The target is a bacterial DUF4258 domain-containing protein.

Target sequence: MPILERIRYAVREQDYRISAHANEEMSEDYLTSEDVEKILLSGQIKKRFSRDPRGTRYEIAGKSTDGRRANVVCRFLPSQVLSIITAFVEEKDRE

Starting nanobody, numbered sequentially along the chain: QVQLQESGGGLVQAGGSLRLSCAASGSISTFDYAGWYRQAPGKQREFVAISLIRRTTYAGSVKGRFTISRDNAKNTVYLQMNSLEPEDTAVYYCNVLVLGREYWGQGTQVTVSA

Co-folded model of the target and the binder:
């Protein structure tokens, strides 16, 4: 299964969690868990960070419900649960 | 490829109700999400409502008045609009995600007279 399909499957199954750091950054950019889900379901892999000893991180670029360009960084935990590490709006769409 | 057809728009007096439908045809699978956006003349398109798999969210201006729902067997999403106000006047567009691809309808006009 391609990794993006696996990420989307985890979202559909609600088999993910949002880290405390991600919640803080989401609050700063007015992003909700619904926005994270939309970004992951409709977005594309922008970057892969494969040198992390805890596993590869994936940056998914997509759009929030209100149309802002935003990114979600995520990784699969050893439990196979998808962890949302951070989420943020792209610089030029920040207010 | 998926084709979307919105229907149910029209002219209604303030305080009235309309139900919009958006039916998908073509190479169809279950929607990952389905939603409604609207655009009034001279304004940017704005979010109205979205139905994700287990969550539904509304714009603040329509909460309590509008309800989104889906019939997955018919590949159709609905927007029930109650207590309509003149400021709800706009072209309403349905938006769906199917197999990672986003699709938009051509729009249906809703006009709310005072």
């Amino acid at each position: 299964m391609p990794i993006l399909e696996r990420i989307r499957y985890a979202v559909r199954e609600q088999d993910y969690r949002i880290s405390a750091h991600a919640n803080e950054e989401m609050s700063e950019d007015y992003l909700t868990s619904e926005d994270v889900e939309k970004i992951l379901l409709s977005g594309q892999i922008k970057k892969r960070f494969s040198r992390d000893p805890r596993g590869t991180r994936y940056e998914i670029a997509g759009k929030s419900t209100d149309g802002r360009r935003a990114n979600v960084v995520c990784r699969f935990l050893p439990s196979q649960v998808l962890s949302i590490i951070t989420a943020f709006v792209e610089e030029k769409d920040r207010e | 490829q998926v084709q979307l057809q919105e229907s149910g728009g029209g002219l209604v007096q303030a305080g009235g109700s309309l139900r919009l439908s958006c039916a998908a045809s073509g190479s169809i699978s279950t929607f990952d999400y389905a939603g409604w956006y609207r655009q009034a003349p001279g304004k940017q398109r704005e979010f109205v409502a979205i139905s994700l798999i287990r969550r539904t969210t509304y714009a603040g201006s329509v909460k309590g008045r509008f309800t989104i729902s889906r019939d997955n067997a018919k590949n159709t999403v609905y927007l029930q609009m109650n207590s309509l106000e003149p400021e709800d006047t706009a072209v309403y567009y349905c938006n769906v995600l199917v197999l990672g691809r986003e699709y938009w309808g051509q729009g249906t006009q809703v006009t709310v007279s005072a």

Every structure and outcome here is a computed prediction, not a measurement.

## Step 1: Position 32

Suppose someone changes the nanobody's aspartate 32 to glutamate, in CDR1. Would that be a predicted upgrade for binding? No, a downgrade. The change keeps the negative charge and lengthens the side chain. Neither version can be placed reliably on the target, so no contacts explain the result.

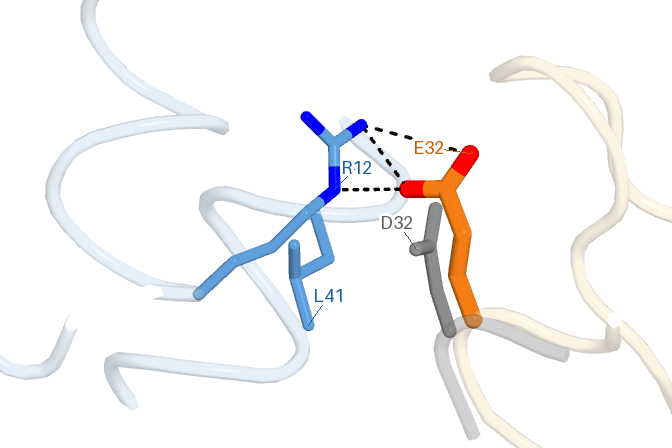
Aspartate 32 to glutamate with the target's Arg12 and Leu41, showing the old side chain in gray, the new one in orange and target residues in blue. Here and below, any dashes link polar atoms that lie close in one sampled model; the discussion ignores those that don't recur across predictions.

## Step 2: Position 54

Does changing arginine 54 to valine, in CDR2, enhance predicted affinity over the starting design? No, it diminishes it. A long, positive side chain gives way to a short, nonpolar one, but the binding position remains too uncertain to say why that hurts.

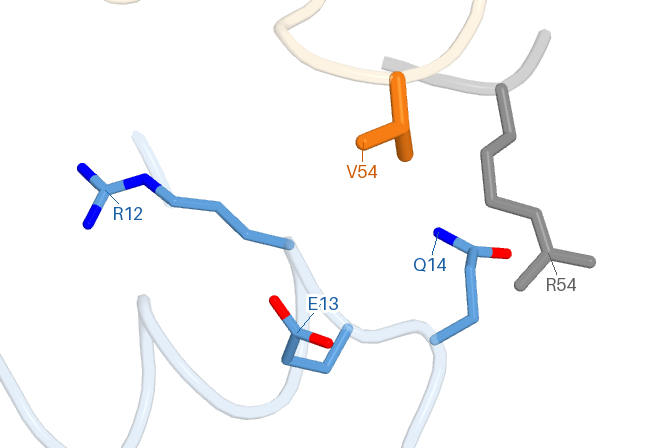
Arginine 54 to valine, with the target's Arg12, Glu13 and Gln14.

## Step 3: Position 100

Is modelled binding enhanced by changing glycine 100 to tyrosine, in CDR3? No, it is diminished. An aromatic ring adds bulk and restricts a flexible backbone. Either effect could matter, though there are no dependable contacts to check.

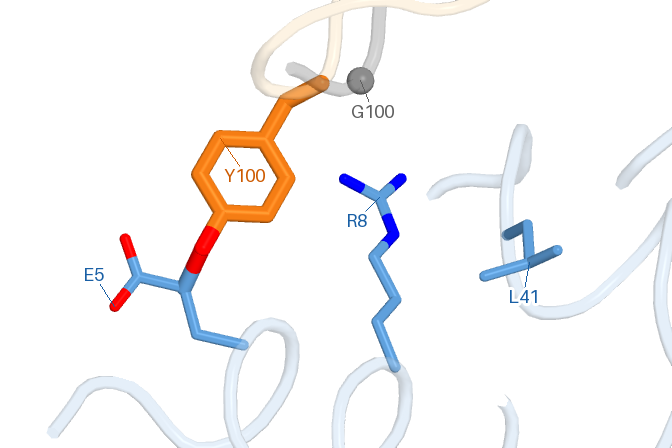
Glycine 100 to tyrosine, with the target's Glu5, Arg8 and Leu41.

## Step 4: Positions 52 and 100

Suppose leucine 52 to asparagine, in CDR2, comes together with glycine 100 to arginine. Would we expect an upgrade? No, a downgrade. Both sites become more polar, and the placement stays unresolved. Neither change can be blamed alone.

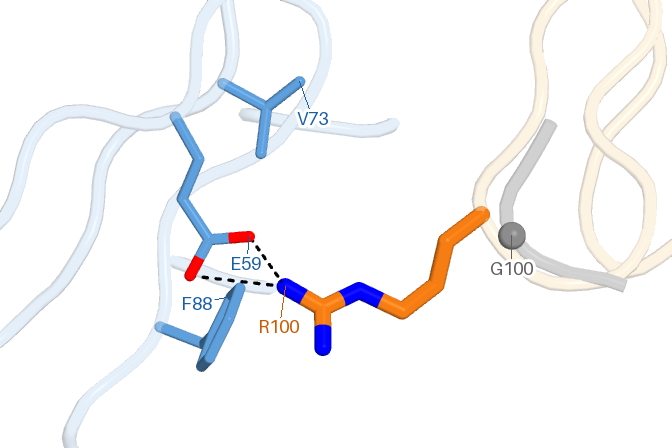
Glycine 100 to arginine, with the old binder laid onto the new pose and the target's Glu59, Val73 and Phe88 drawn.

## Step 5: Positions 32 and 55

Does the variant with aspartate 32 to tyrosine and arginine 55 to methionine, in CDR2, show enhanced predicted affinity? No, diminished. Larger or greasier neutral residues are no automatic gain over charged ones, and with the complex still uncertain, the cause is unknown. The starting design remains the best design so far.

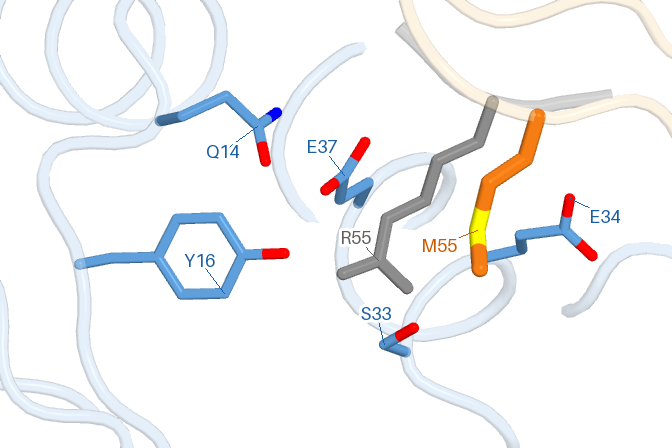
Arginine 55 to methionine, with the target's Gln14, Tyr16, Ser33, Glu34 and Glu37.

## Step 6: Position 53

Is predicted binding enhanced by changing isoleucine 53 to valine, in CDR2? Yes, enhanced. The nanobody now settles into a definite position, with its Val53 just grazing the target's Arg12. So light a contact hardly explains the gain. Valine is a carbon shorter than isoleucine and may let the loop sit more comfortably. The change is carried forward.

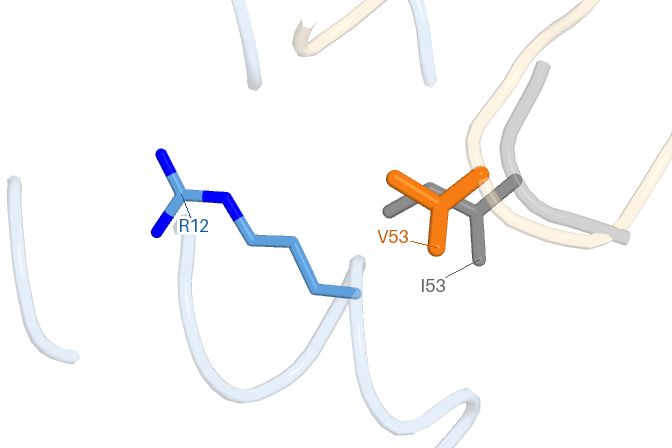
Isoleucine 53 to valine, with the target's Arg12.

## Step 7: Position 33

Suppose we change tyrosine 33 to lysine, in CDR1. Would that be an upgrade in the prediction? No, a large downgrade. The nanobody's Tyr33 rests against Lys38 and Ser42 on a target helix, and with lysine the complex loses its defined arrangement. Losing the ring probably costs a useful packing surface, and a positive charge beside the target's Lys38 may add repulsion.

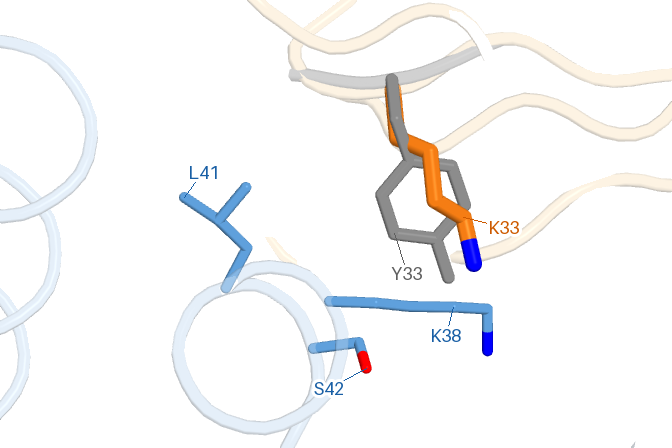
Tyrosine 33 to lysine, with the variant laid onto the earlier design's pose and the target's Lys38, Leu41 and Ser42 drawn.

## Step 8: Positions 32 and 100

Does combining aspartate 32 to serine with glycine 100 to serine enhance computed affinity over the best design so far? No, it is greatly diminished. The nanobody's Asp32 forms a salt bridge with the target's Arg12, while Gly100 only brushes the target's Arg8. The variant has no reliable placement. Neutral serine cannot keep the salt bridge, which is a plausible cause, but replacing the glycine could matter too.

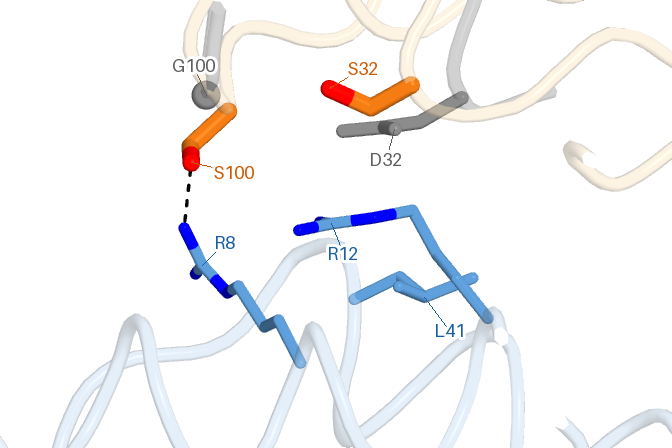
Glycine 100 to serine and aspartate 32 to serine, with the target's Arg8, Arg12 and Leu41.

## Step 9: Positions 33 and 54

Is modelled binding enhanced by tyrosine 33 to phenylalanine together with arginine 54 to lysine? No, it is sharply diminished. Beforehand, the nanobody's Tyr33 lies against the target's Lys38 and Ser42. Its Arg54 hydrogen bonds to the backbone of the target's Arg12, forms a salt bridge with Glu13 and leans on Gln14. Afterward, no arrangement is trustworthy.

Both changes look conservative, yet phenylalanine lacks tyrosine's hydroxyl, and lysine lacks arginine's broad, flat hydrogen-bonding group. Either loss could be responsible.

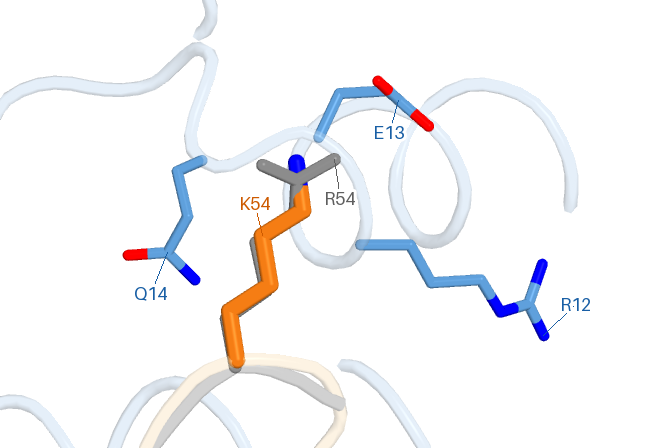
Arginine 54 to lysine, with the target's Arg12, Glu13 and Gln14.

## Step 10: Positions 52 and 55

Suppose someone swaps leucine 52 to isoleucine and arginine 55 to serine. Would that be a predicted upgrade? Yes, a large one, and both changes are kept. The nanobody's Leu52 meets only the target's Glu34, whereas Ile52 reaches along that helix to Glu37, Lys38 and Leu41 as well. The nanobody's Arg55 gives up salt bridges with the target's Glu34 and Glu37 and a hydrogen bond to Ser33. Its replacement, Ser55, stays against Glu34 and hydrogen bonds to it.

Elsewhere, the nanobody's Asp32 gains contact with the target's Leu41, and Val53 with Gln14. The nanobody's Arg54 loses its salt bridge to the target's Glu13, and Thr57 eases away from Glu34. Closer packing seems to outweigh the lost charge pairs, which are often worth little when exposed to water. The credit belongs to the two changes jointly.

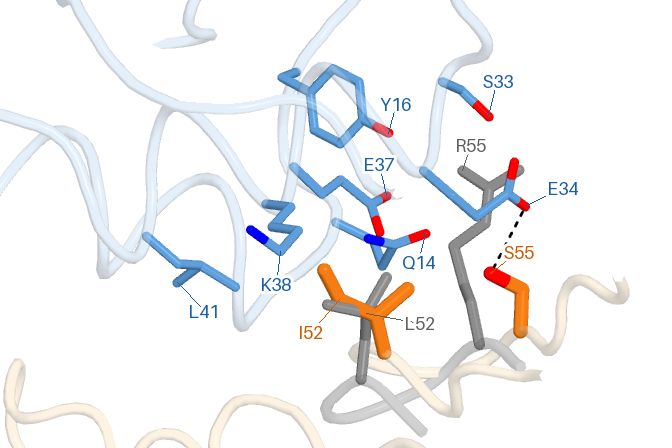
Leucine 52 to isoleucine and arginine 55 to serine, with the target's Gln14, Tyr16, Ser33, Glu34, Glu37, Lys38 and Leu41.

## Step 11: Positions 33 and 53

Does the variant with tyrosine 33 to tryptophan and valine 53 to isoleucine show enhanced predicted affinity? No, greatly diminished. The nanobody's Trp33 keeps contact with the target's Lys38 but loses Ser42. At position 53, isoleucine still meets the target's Arg12 and Gln14 but trades Glu37 for Val11.

The nanobody's Asp32 and Ile52 also come away from the target's Leu41, and its Arg54 from Gln14. The added bulk may prop the surfaces apart. That agrees with the preference for valine in step 6, although tryptophan's share is unknown.

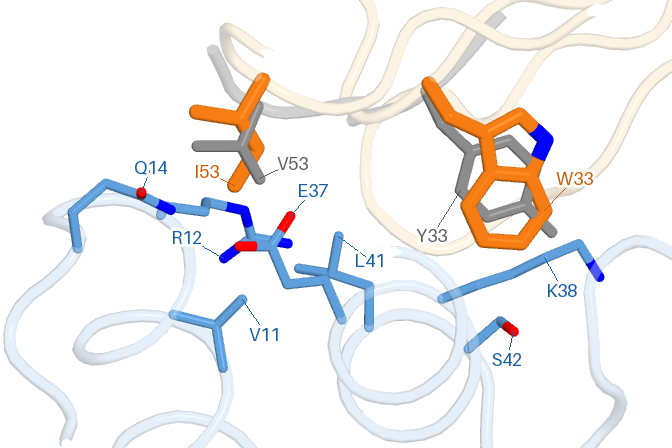
Valine 53 to isoleucine and tyrosine 33 to tryptophan, with the target's Val11, Arg12, Gln14, Glu37, Lys38, Leu41 and Ser42.

## Step 12: Position 100

Is computed binding enhanced by changing glycine 100 to glutamate? No, it is strongly diminished. The nanobody's Gly100 skims the target's Arg8, so an acid might seem a natural partner, but the binding position becomes uncertain. Variants with tyrosine, arginine and serine here also fare worse, the latter two alongside other changes. This suggests the loop needs glycine's small size or backbone freedom.

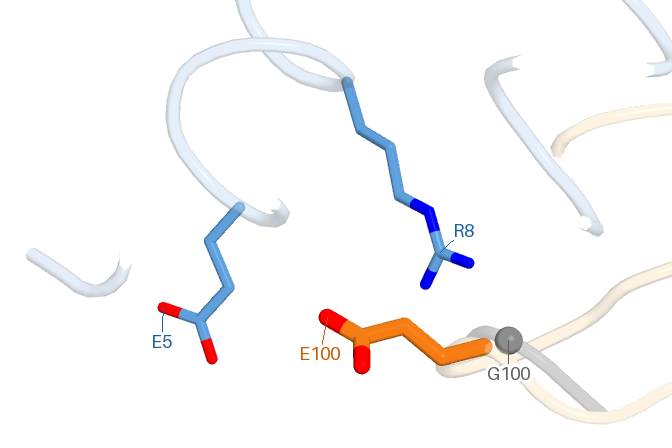
Glycine 100 to glutamate, with the target's Glu5 and Arg8.

## Step 13: Position 97

Suppose we change leucine 97 to alanine, in CDR3. Would the prediction be an upgrade? Yes, an upgrade, and the change is kept. The nanobody's Leu97 presses against the target's Leu41 and Ser42, while Ala97 makes only faint contact with Ser42.

The gains appear at other nanobody residues. Tyr33 now reaches the target's Leu41 and hydrogen bonds to Ser42, and Glu102 forms a salt bridge with the target's Lys38. Leucine was probably occupying room that its neighbors use better.

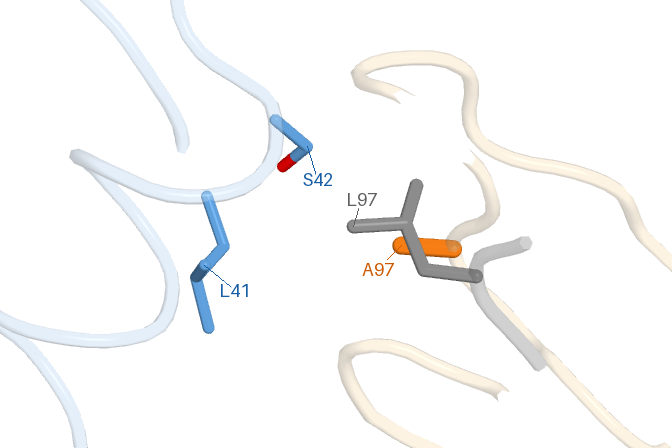
Leucine 97 to alanine, with the target's Leu41 and Ser42.

## Step 14: Positions 32 and 57

Does pairing aspartate 32 to threonine with threonine 57 to glycine, in CDR2, enhance modelled affinity over the best design so far? No, it is much diminished. The nanobody's Asp32 bridges to the target's Arg12 and lies against Leu41, while Thr57 lightly touches the target's Glu34. The variant cannot be positioned with confidence. As in step 8, losing the acid is a likely contributor, though glycine could also loosen CDR2.

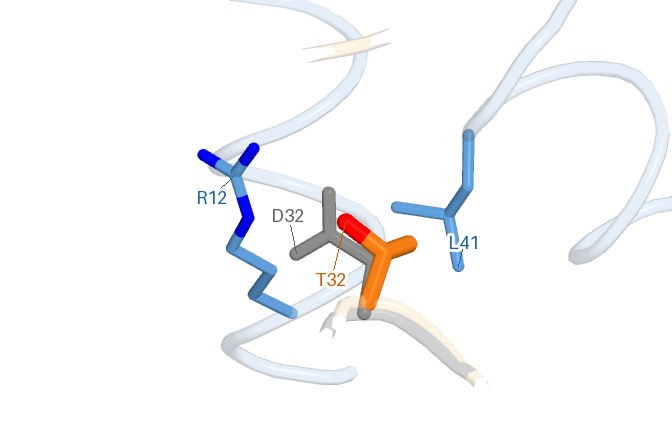
Aspartate 32 to threonine, with the variant laid onto the earlier design's pose and the target's Arg12 and Leu41 drawn.

## Step 15: Position 57

Is predicted binding enhanced by changing threonine 57 to serine? No, it is essentially unaltered. Without threonine's methyl group, the glancing contact with the target's Glu34 disappears and nothing lasting replaces it. That contact apparently contributes little. The best design so far keeps threonine.

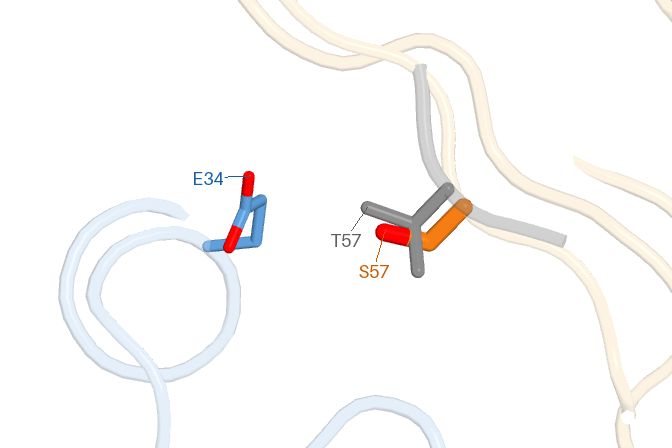
Threonine 57 to serine, with the target's Glu34.

## Step 16: Positions 57 and 99

Suppose threonine 57 to valine is combined with leucine 99 to valine, in CDR3. Would that be an expected upgrade? Yes, an upgrade, and both are carried forward. Valine resembles threonine with a methyl in place of the hydroxyl, and the nanobody's Val57 sits more fully against the target's Glu34, perhaps along the carbon stem of its side chain. Position 99 trades a faint contact with the target's Arg8 for one with Arg12. Better packing at 57 is a reasonable explanation, but the two effects are not separated.

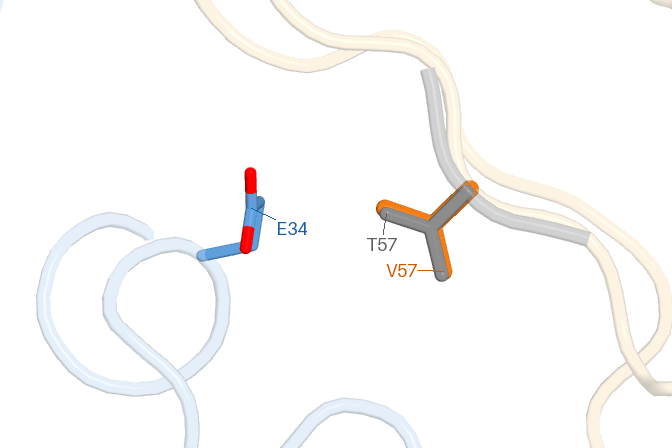
Threonine 57 to valine, with the target's Glu34.

## Step 17: Positions 33 and 95

Does the variant with tyrosine 33 to leucine and asparagine 95 to proline, at the base of CDR3, show enhanced predicted affinity? No, greatly diminished. The nanobody's Tyr33 covers the target's Lys38, Leu41 and Ser42 and hydrogen bonds to Ser42, while its Asn95 just reaches Lys38. With the changes, the complex is no longer well defined. Leucine offers neither ring nor hydroxyl, and proline may distort the backbone leading into the loop. Either could explain the loss.

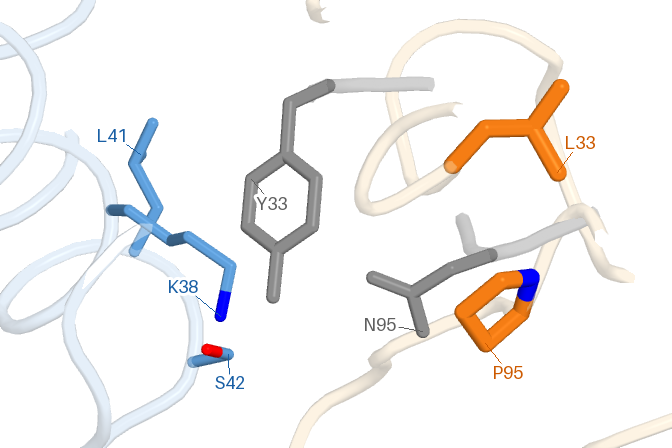
Tyrosine 33 to leucine and asparagine 95 to proline, with the variant laid onto the earlier design's pose and the target's Lys38, Leu41 and Ser42 drawn.

## What the predictions favor

The best design comes from step 16. It carries Ile52, Val53, Ser55, Val57, Ala97 and Val99, and is predicted to bind far better than the start, with a confidently modelled interface.

Final sequence: QVQLQESGGGLVQAGGSLRLSCAASGSISTFDYAGWYRQAPGKQREFVAISIVRSTVYAGSVKGRFTISRDNAKNTVYLQMNSLEPEDTAVYYCNVAVVGREYWGQGTQVTVSA

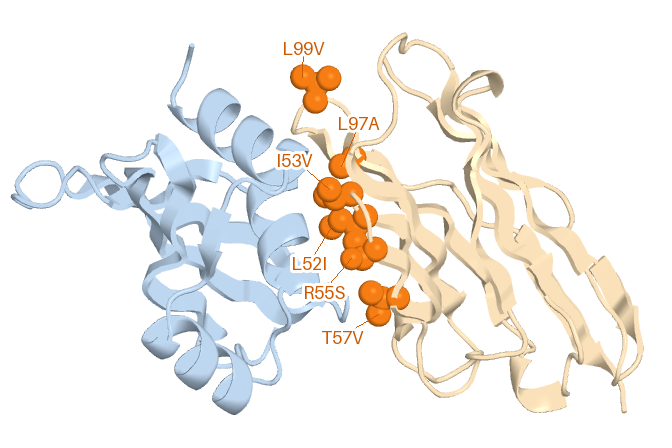
The whole final complex, with the target in pale blue, the binder in pale orange and side chains that differ from the start as orange spheres.

The predictions favor compact side chains along the target helix bearing Glu34, Glu37, Lys38, Leu41 and Ser42. The nanobody's Ile52 spans much of this face, with a small hydrogen-bonding Ser55 and a nonpolar Val57 against the target's Glu34, although each arrived in a paired change. Tyrosine is favored at nanobody position 33, where it supplies both a ring and a hydrogen bond to the target's Ser42. A small residue at 97 appears to leave it room.

Around the target's Arg12 and Gln14, the favored nanobody residues are aspartate at 32 for the salt bridge, valine at 53 and arginine at 54. The nanobody's Glu102 pairs with the target's Lys38, its Ile50 meets Lys38 and Thr65, and its framework residues Tyr37 and Phe47 rest on Thr65, with Tyr37 also hydrogen bonding to that residue's backbone. No step tests these last positions.

The predictions argue against replacing the nanobody's Asp32, Tyr33, Arg54 or Gly100, though some of that evidence comes from paired changes, and against extra bulk at 53 or 97. On this charged surface, they appear to favor a close fit over simply adding opposite charges.